Shaping a minibinder against an AAA lid domain protein

The target is a ChlI/MoxR AAA lid domain-containing protein, and the sequence used here may be just one domain of it. Its site is mostly helical, with nonpolar side chains lying among charged and polar ones.

Target sequence: MFKMSVGYPDRADEVEILNRRIARKKDAVDVEVITDPARVVAMQQAIEDVYVDPAVRLYMVEVVSRTREDPRVLVGSSPRGSQALLKTGRAAAAMRGRDFVTPDDVKSIAELALAHRLILKPEHQIKGLEPGEVIQDVLRQVPVPTV

Starting binder, a 70-residue minibinder: SARLVRRGTRELKKEFPDYSFDDLDILFVVMLFPYREYFGGRLSEDELAKKATAAVVDGLRNEPGFKNIL

Structure prediction before any mutation:
Amino acid sequence: MFKMSVGYPDRADEVEILNRRIARKKDAVDVEVITDPARVVAMQQAIEDVYVDPAVRLYMVEVVSRTREDPRVLVGSSPRGSQALLKTGRAAAAMRGRDFVTPDDVKSIAELALAHRLILKPEHQIKGLEPGEVIQDVLRQVPVPTV
Amino acid sequence: SARLVRRGTRELKKEFPDYSFDDLDILFVVMLFPYREYFGGRLSEDELAKKATAAVVDGLRNEPGFKNIL
């Protein structure tokens, strides 16, 4: 439920609240079905069939490799980070109704998939640098492939 | 974030000591992503992590094909 402002919404606002609730209820059912482990298993074959263009695979590898080259990083992501991007990226594409991964899919899950795999240099940790900021910087630096 | 994924994975490791941390973090992220996409404006990060953790536990215990995501 969206927060309610002080006072009463006007008629148009009240209808919009109802429309969002109807749409949300439909979306909630679809999302919970998709996120249920049994549903994820039922979609597993579709996830395995999601196409990943060679250029997008190289993009995943380059993003991970750049975490090892960043001067603020003590220990970057291992090659298993590329496998994590692949698996989570294919799942994201499938849940969005596509049978191929885009660079935007990779960007959308990269922080979740990689940030915990980085160890920052102590001088940057003390200054409050977060691994997620490094991931976002890497994503801005790595050329985005045309697909 | 990194802290959220580490915490969720650590909890999963207690329940599934035979799985590697790398495998458990992939399963956690796969379940967390849709919850965060749908519920991110309505639930706290801790609540989302709790849902994702519970989903991974349920999948590994009750759905034989769930681990094939790995």

The binder's second helix supplies much of the starting interface, reaching from the target's Arg80 and Arg117 across Thr88 and Leu112 to Met95 and Arg96. Its first helix rests on the target's His116, and its later helices lie near the target's Pro37 and Val40.

All structures and effects on binding come from prediction, so they are plausible estimates and not measurements. Each step mutates the template, meaning the best binder so far, and is judged against it.

1. Isoleucine in place of Asp25, in the second helix, greatly reduces predicted binding. The aspartate hydrogen-bonds to the target's His116 and forms a salt bridge with Arg117, whereas isoleucine can do neither and only grazes His116. The binder shifts, and its Asp22 and Asp23 lose the target's Arg80. The carboxylate appears to anchor this end of the helix.

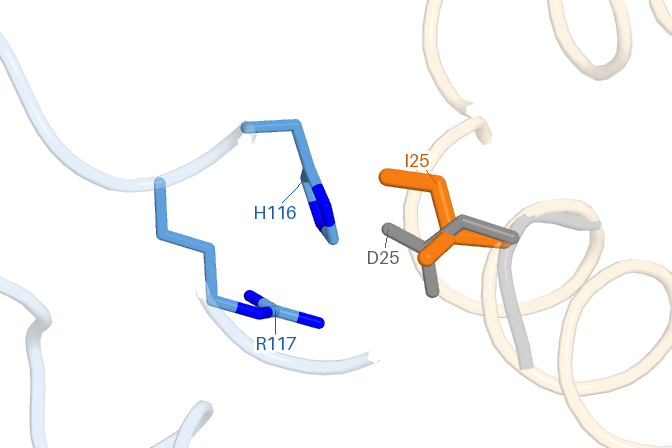
Isoleucine in place of Asp25 near the target's His116 and Arg117, with the old binder overlaid on the new pose, the old side chain gray, the new one orange and target residues blue. Here and below, any dashes link polar atoms that lie close in one sampled model; a bond that most other predictions lack is treated as absent in the text.

2. Glycine in place of Ala2, phenylalanine in place of Val5, leucine in place of Val29 and leucine in place of Phe33 together rank far lower. Gly2 gives up most of alanine's contact with the target's Ala115 and His116, while Phe5 stays on His116 and Leu29 adds Ala113. Leu33 keeps the target's Met95 and Ile109 but loses Ala92 and Arg96. Thinner packing at positions 2 and 33 may be responsible.

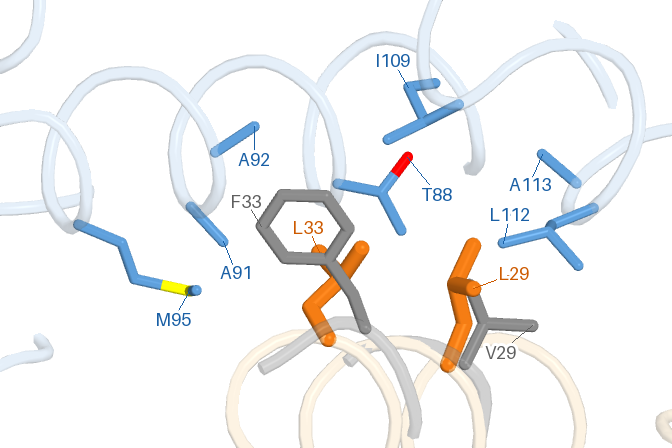
Leucines in place of Phe33 and Val29, with the target's Thr88, Ala92, Met95, Ile109 and Leu112.

3. With glutamates in place of Asp18 and Asp22, and arginines in place of Tyr38 and Lys51, predicted affinity is higher. Positions 18 and 51 have no steady target contact before or after. Glu22 stays against the target's Arg80 but lacks the old salt bridge to Arg117. Position 38 moves from the target's Val31 to Glu32, where a positive charge may be welcome, though the contacts single out no cause. This variant becomes the template.

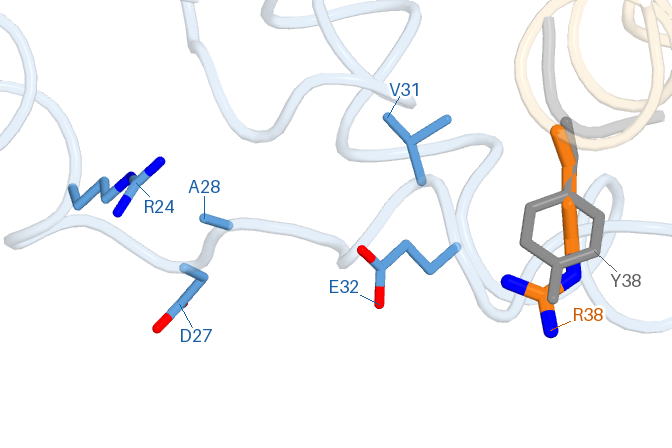
Arginine in place of Tyr38, near the target's Asp27, Val31 and Glu32.

4. Leucine in place of Asp25 and asparagine in place of Arg36 are computed to be strongly unfavorable. Leu25 lies against the target's Ala113 and His116 without aspartate's hydrogen bond or salt bridge, and the shorter Asn36 no longer reaches Leu112. The binder's Glu22 picks up the target's Arg117, but Ala2 and Val5 come off His116. As in step 1, nonpolar contact seems a poor substitute for the carboxylate.

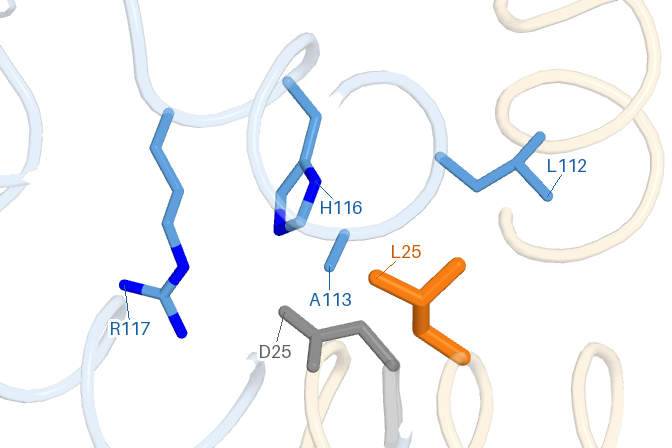
Leucine in place of Asp25, with the target's Leu112, Ala113, His116 and Arg117.

5. Tyrosine in place of Asp25, threonine in place of Ile26, glutamate in place of Pro34 and glutamine in place of Tyr35 give much lower predicted affinity. The binder adopts a different pose, with Tyr25 leaving the target's His116 and Arg117 for Thr88, Ala91, Ala92 and Ile109. Thr26 loses the target's Ala84, Glu34 trades Met95 for polar bonds to Thr35 and Arg39, and Gln35 loses tyrosine's hold on Thr35. New contacts in a rearranged complex need not compensate for the old ones.

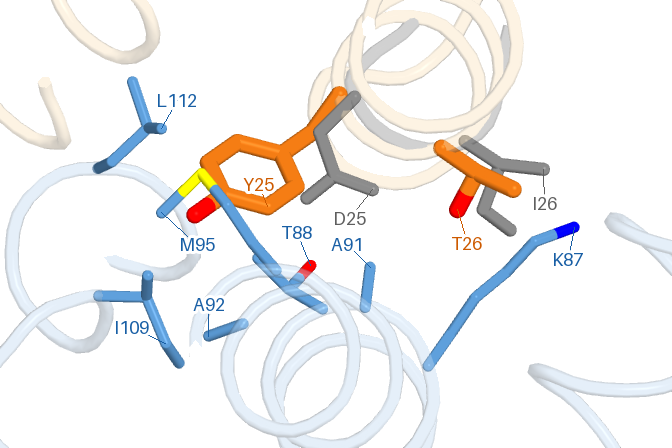
Tyrosine in place of Asp25 and threonine in place of Ile26, with the old binder overlaid on the new pose, near the target's Lys87, Thr88, Ala91 and Ile109.

6. Alanine in place of Val5, isoleucine in place of Leu32, tyrosine in place of Phe66 and isoleucine in place of Leu70 are predicted to be very damaging. In the template, Val5 touches the target's His116, Leu32 touches Leu112, Phe66 covers Pro37 and Val40, and the backbone of Leu70 bonds to Lys87. The variant cannot be placed reliably on the target, so its contacts cannot explain the loss.

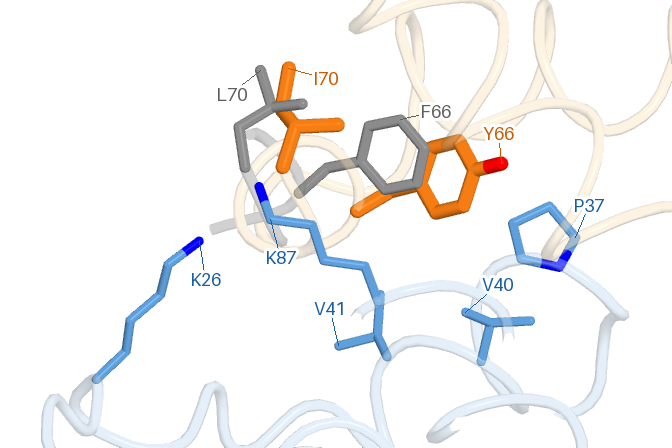
Tyrosine in place of Phe66 and isoleucine in place of Leu70, with the target's Pro37, Val40, Val41 and Lys87.

7. Phenylalanine in place of Pro34 improves predicted binding. Proline touches only the target's Met95, while the larger ring also reaches Asp36, Arg39 and Val40. The binder's Val29 gains the target's Ile109 and Ala113, although Tyr35 loses Thr35. The ring probably fills space that proline leaves open, and removing a proline may also ease the helix. The mutation joins the template.

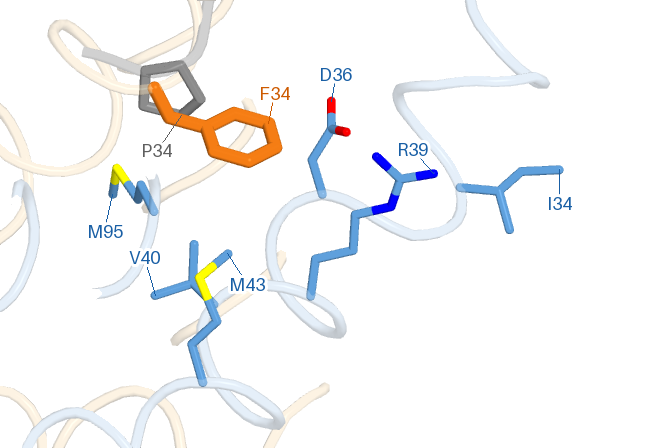
Phenylalanine in place of Pro34, among the target's Asp36, Arg39, Val40 and Met95.

8. Glutamate in place of Phe33, valine in place of Ala55, and glutamines in place of Gly65 and Leu70 rank far lower. Glu33 forms a salt bridge with the target's Arg96 but gives up Ala92, Met95 and Leu112, and the pose shifts. Val55 sits more firmly on the target's Pro37, while neither glutamine makes steady contact, so the bond to Lys87 disappears. A charge on the largely nonpolar patch at position 33 is a likely cost.

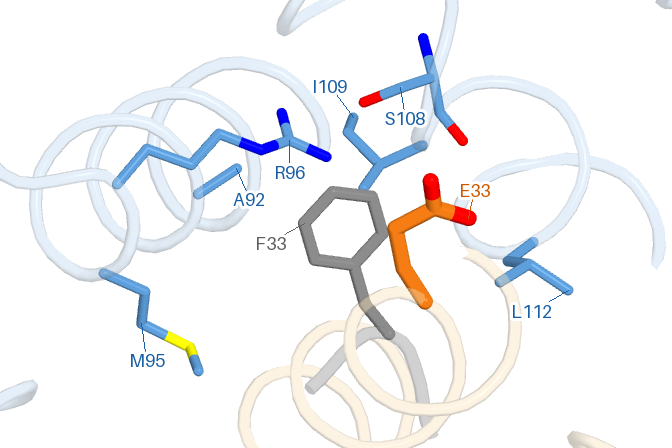
Glutamate in place of Phe33, with the target's Ala92, Met95, Arg96, Ile109 and Leu112.

9. Predicted binding falls sharply with tyrosine in place of Val29 and proline in place of Glu37. Tyr29 keeps the target's Thr88 and Leu112 but loses Ile109 and Ala113, and the binder's Val30 lifts off Thr88 and Ala91. Pro37 in the binder cannot keep the salt bridge to the target's Arg96. An oversized ring, a lost charge and a disturbed helix are all possible causes.

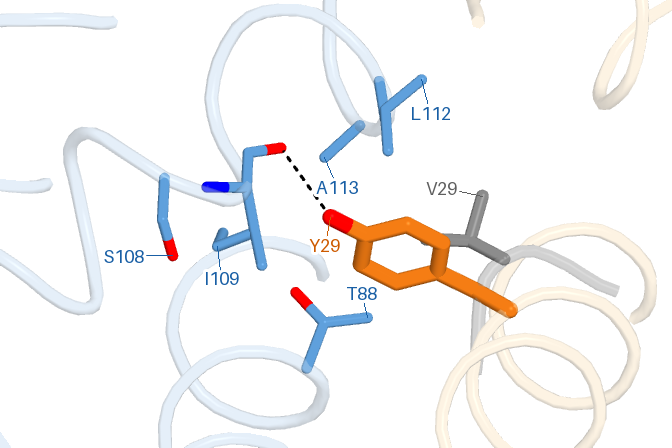
Tyrosine in place of Val29, near the target's Thr88, Ile109, Leu112 and Ala113.

10. Isoleucine in place of Leu4, in the first helix, leaves predicted binding essentially unchanged. Neither side chain has steady contact with the target, and the two are alike in size and chemistry. The template keeps its leucine.

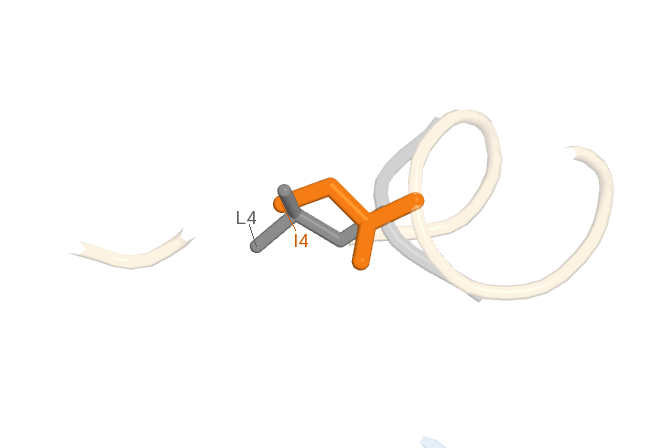
Isoleucine in place of Leu4, with no target residue close enough to be drawn.

11. Tryptophan in place of Arg6 and tyrosine in place of Val29 are computed to be highly unfavorable. In the template, Arg6 rests on the target's His116 and hydrogen-bonds to the backbone of His116 and Leu118, while Val29 sits among Thr88, Ile109, Leu112 and Ala113. No trustworthy pose emerges for the variant. Tyr29 recurs from step 9, which suggests crowding, but it is never tested alone.

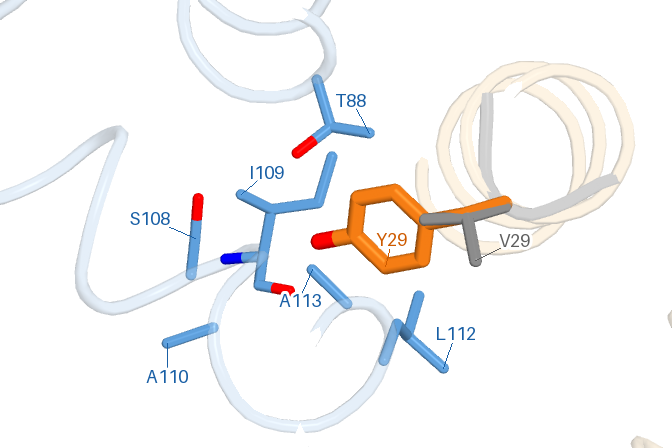
Tyrosine in place of Val29, with the variant overlaid on the earlier pose, near the target's Thr88, Ile109, Leu112 and Ala113.

12. Histidine in place of Leu70, the binder's last residue, is predicted to be tolerated, with about the same rank. The backbone hydrogen bond to the target's Lys87 gives way to side-by-side contact with that lysine, suggesting that the bond is dispensable. Leu70 stays in the template.

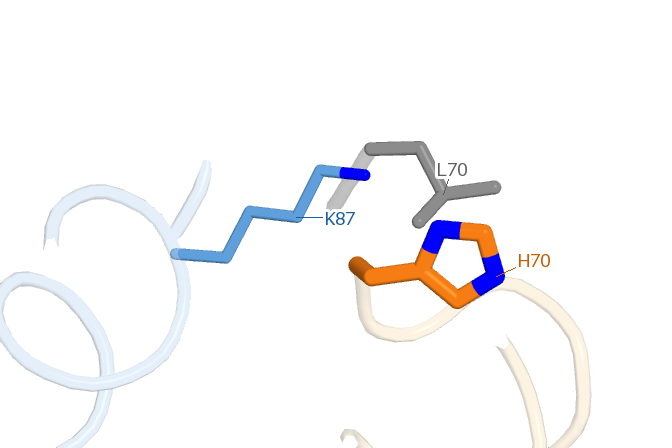
Histidine in place of Leu70, beside the target's Lys87.

13. Isoleucine in place of Val29 and lysine in place of Leu48 are predicted to be advantageous. Ile29 retains the target's Thr88, Ile109 and Leu112, though not Ala113, and position 48 in the third helix stays clear of the target. Isoleucine may fit more snugly while keeping valine's branching, but the contacts do not explain the gain, and Lys48 may contribute. Both mutations enter the template.

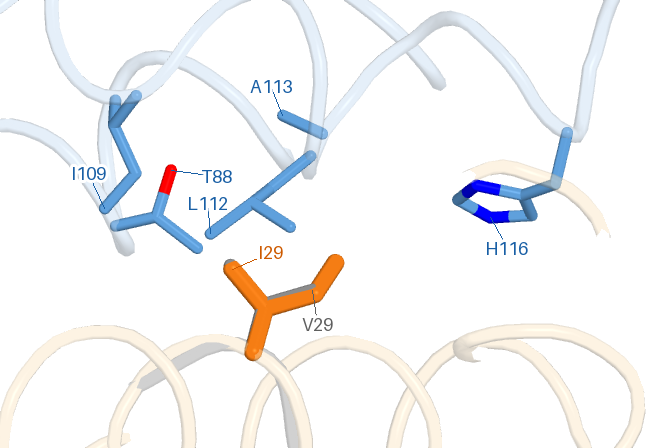
Isoleucine in place of Val29, with the old binder overlaid on the new pose, near the target's Thr88, Ile109 and Leu112.

14. Lysine in place of Glu18, tryptophan in place of Phe34, alanine in place of Glu37 and glutamine in place of Asp58 give far lower predicted affinity. Lys18 remains out of contact, Gln58 settles on the target's Thr35 and Pro37, and Trp34 adds Met43 to phenylalanine's partners. However, Ala37 loses the salt bridge to the target's Arg96, and the binder's Ile29 and Val30 lose Ile109 and Thr88, respectively. The missing charge or the bulkier ring may unseat the helix.

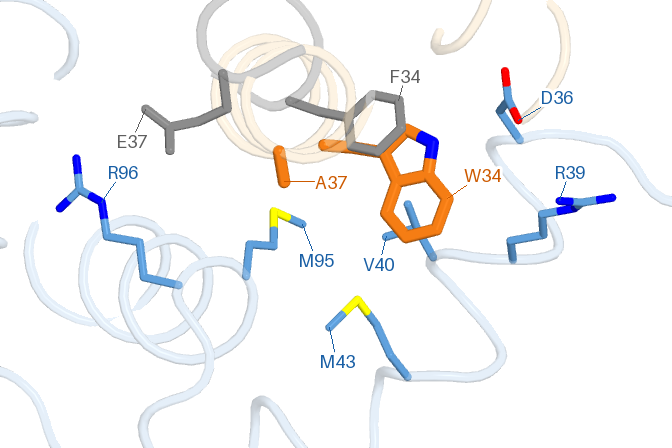
Tryptophan in place of Phe34 and alanine in place of Glu37, with the target's Val40, Met43, Met95 and Arg96.

15. Glutamate in place of Arg3, valine in place of Arg6, threonine in place of Ile29 and arginine in place of Gly41 rank much lower. Glu3 loses the salt bridge to the target's Glu130, Val6 only brushes His116, and Arg41, like the glycine, finds no steady partner. Smaller and more polar, Thr29 keeps the target's Leu112 but loses Thr88 and Ile109. The pose shifts, plausibly because both the first and second helices lose support.

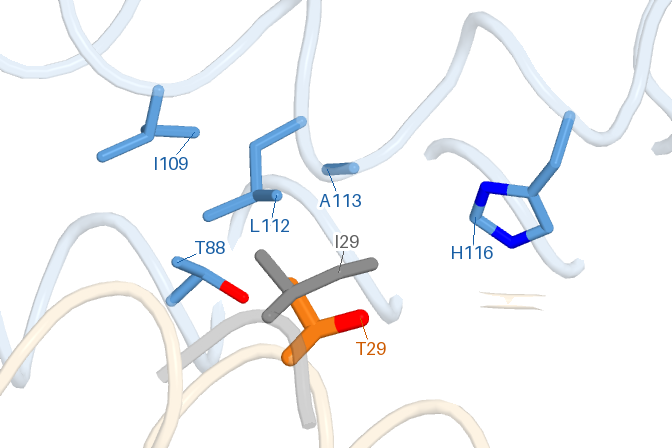
Threonine in place of Ile29, with the target's Thr88, Ile109 and Leu112.

16. Tyrosine in place of Arg6, tryptophans in place of Phe33 and Glu37, and leucine in place of Ile69 greatly reduce predicted binding. Tyr6 hardly reaches the target's His116, while Leu69 firms up contact with Val40 and Gln44. Trp33 exchanges the target's Ser108 and Leu112 for Arg96, and Trp37 lies on Met95 without the salt bridge to Arg96. The binder's Ile29 and Val30 loosen as in step 14, perhaps from too much bulk.

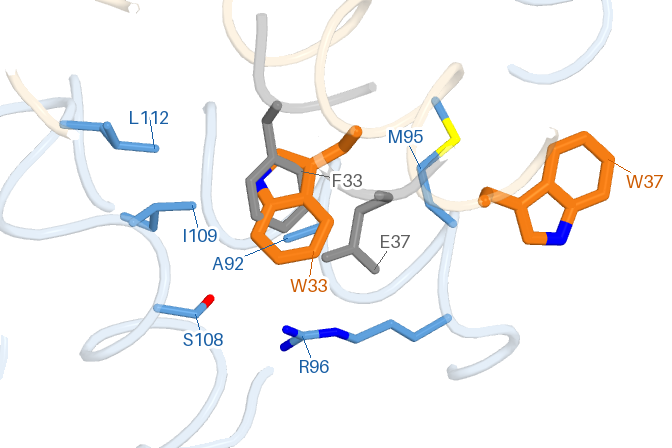
Tryptophans in place of Phe33 and Glu37, with the target's Met95, Arg96, Ile109 and Leu112.

The best design is the template from step 13, which ranks far higher than the start and has a confidently predicted interface. It carries Glu18, Glu22, Ile29, Phe34, Arg38, Lys48 and Arg51. In its final model, Glu22 forms a salt bridge with the target's Arg80, and Arg38 with Asp36.

Final binder: SARLVRRGTRELKKEFPEYSFEDLDILFIVMLFFYRERFGGRLSEDEKAKRATAAVVDGLRNEPGFKNIL

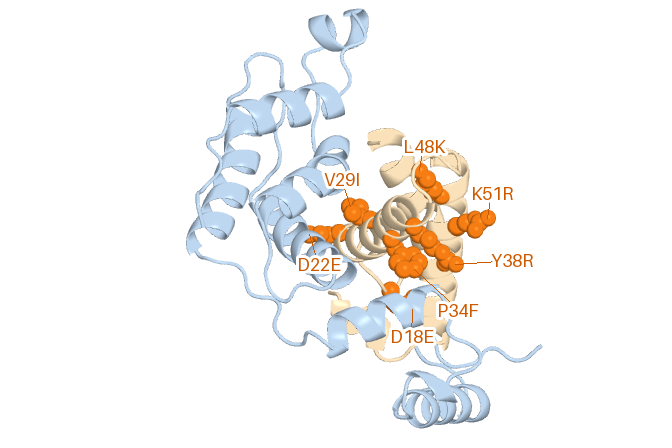
The whole final complex, with the target pale blue, the binder pale orange and side chains that differ from the start as orange spheres.

The predictions favor a second helix with a nonpolar middle and acidic residues on either side. They favor isoleucine at position 29 against the target's Thr88, Ile109 and Leu112, phenylalanine at 33 against Ala92, Met95 and Ile109, and phenylalanine at 34 between Val40 and Met95. The binder's Ile26 and Val30 complete this face. Flanking it, Asp25 pairs with the target's His116 and Arg117, and Glu37 with Arg96, while the first helix holds Ala2, Val5 and Arg6 against the target's His116.

The clearest evidence is for Asp25 and Phe34, whose positions are each mutated alone. Positions 4 and 70 accept the substitutions tried without benefit. The predictions argue against a nonpolar side chain at 25 and, less certainly because these mutations come in groups, against tyrosine or threonine at 29, leucine or glutamate at 33, tryptophan at 33 or 34, and giving up Arg6 or Glu37.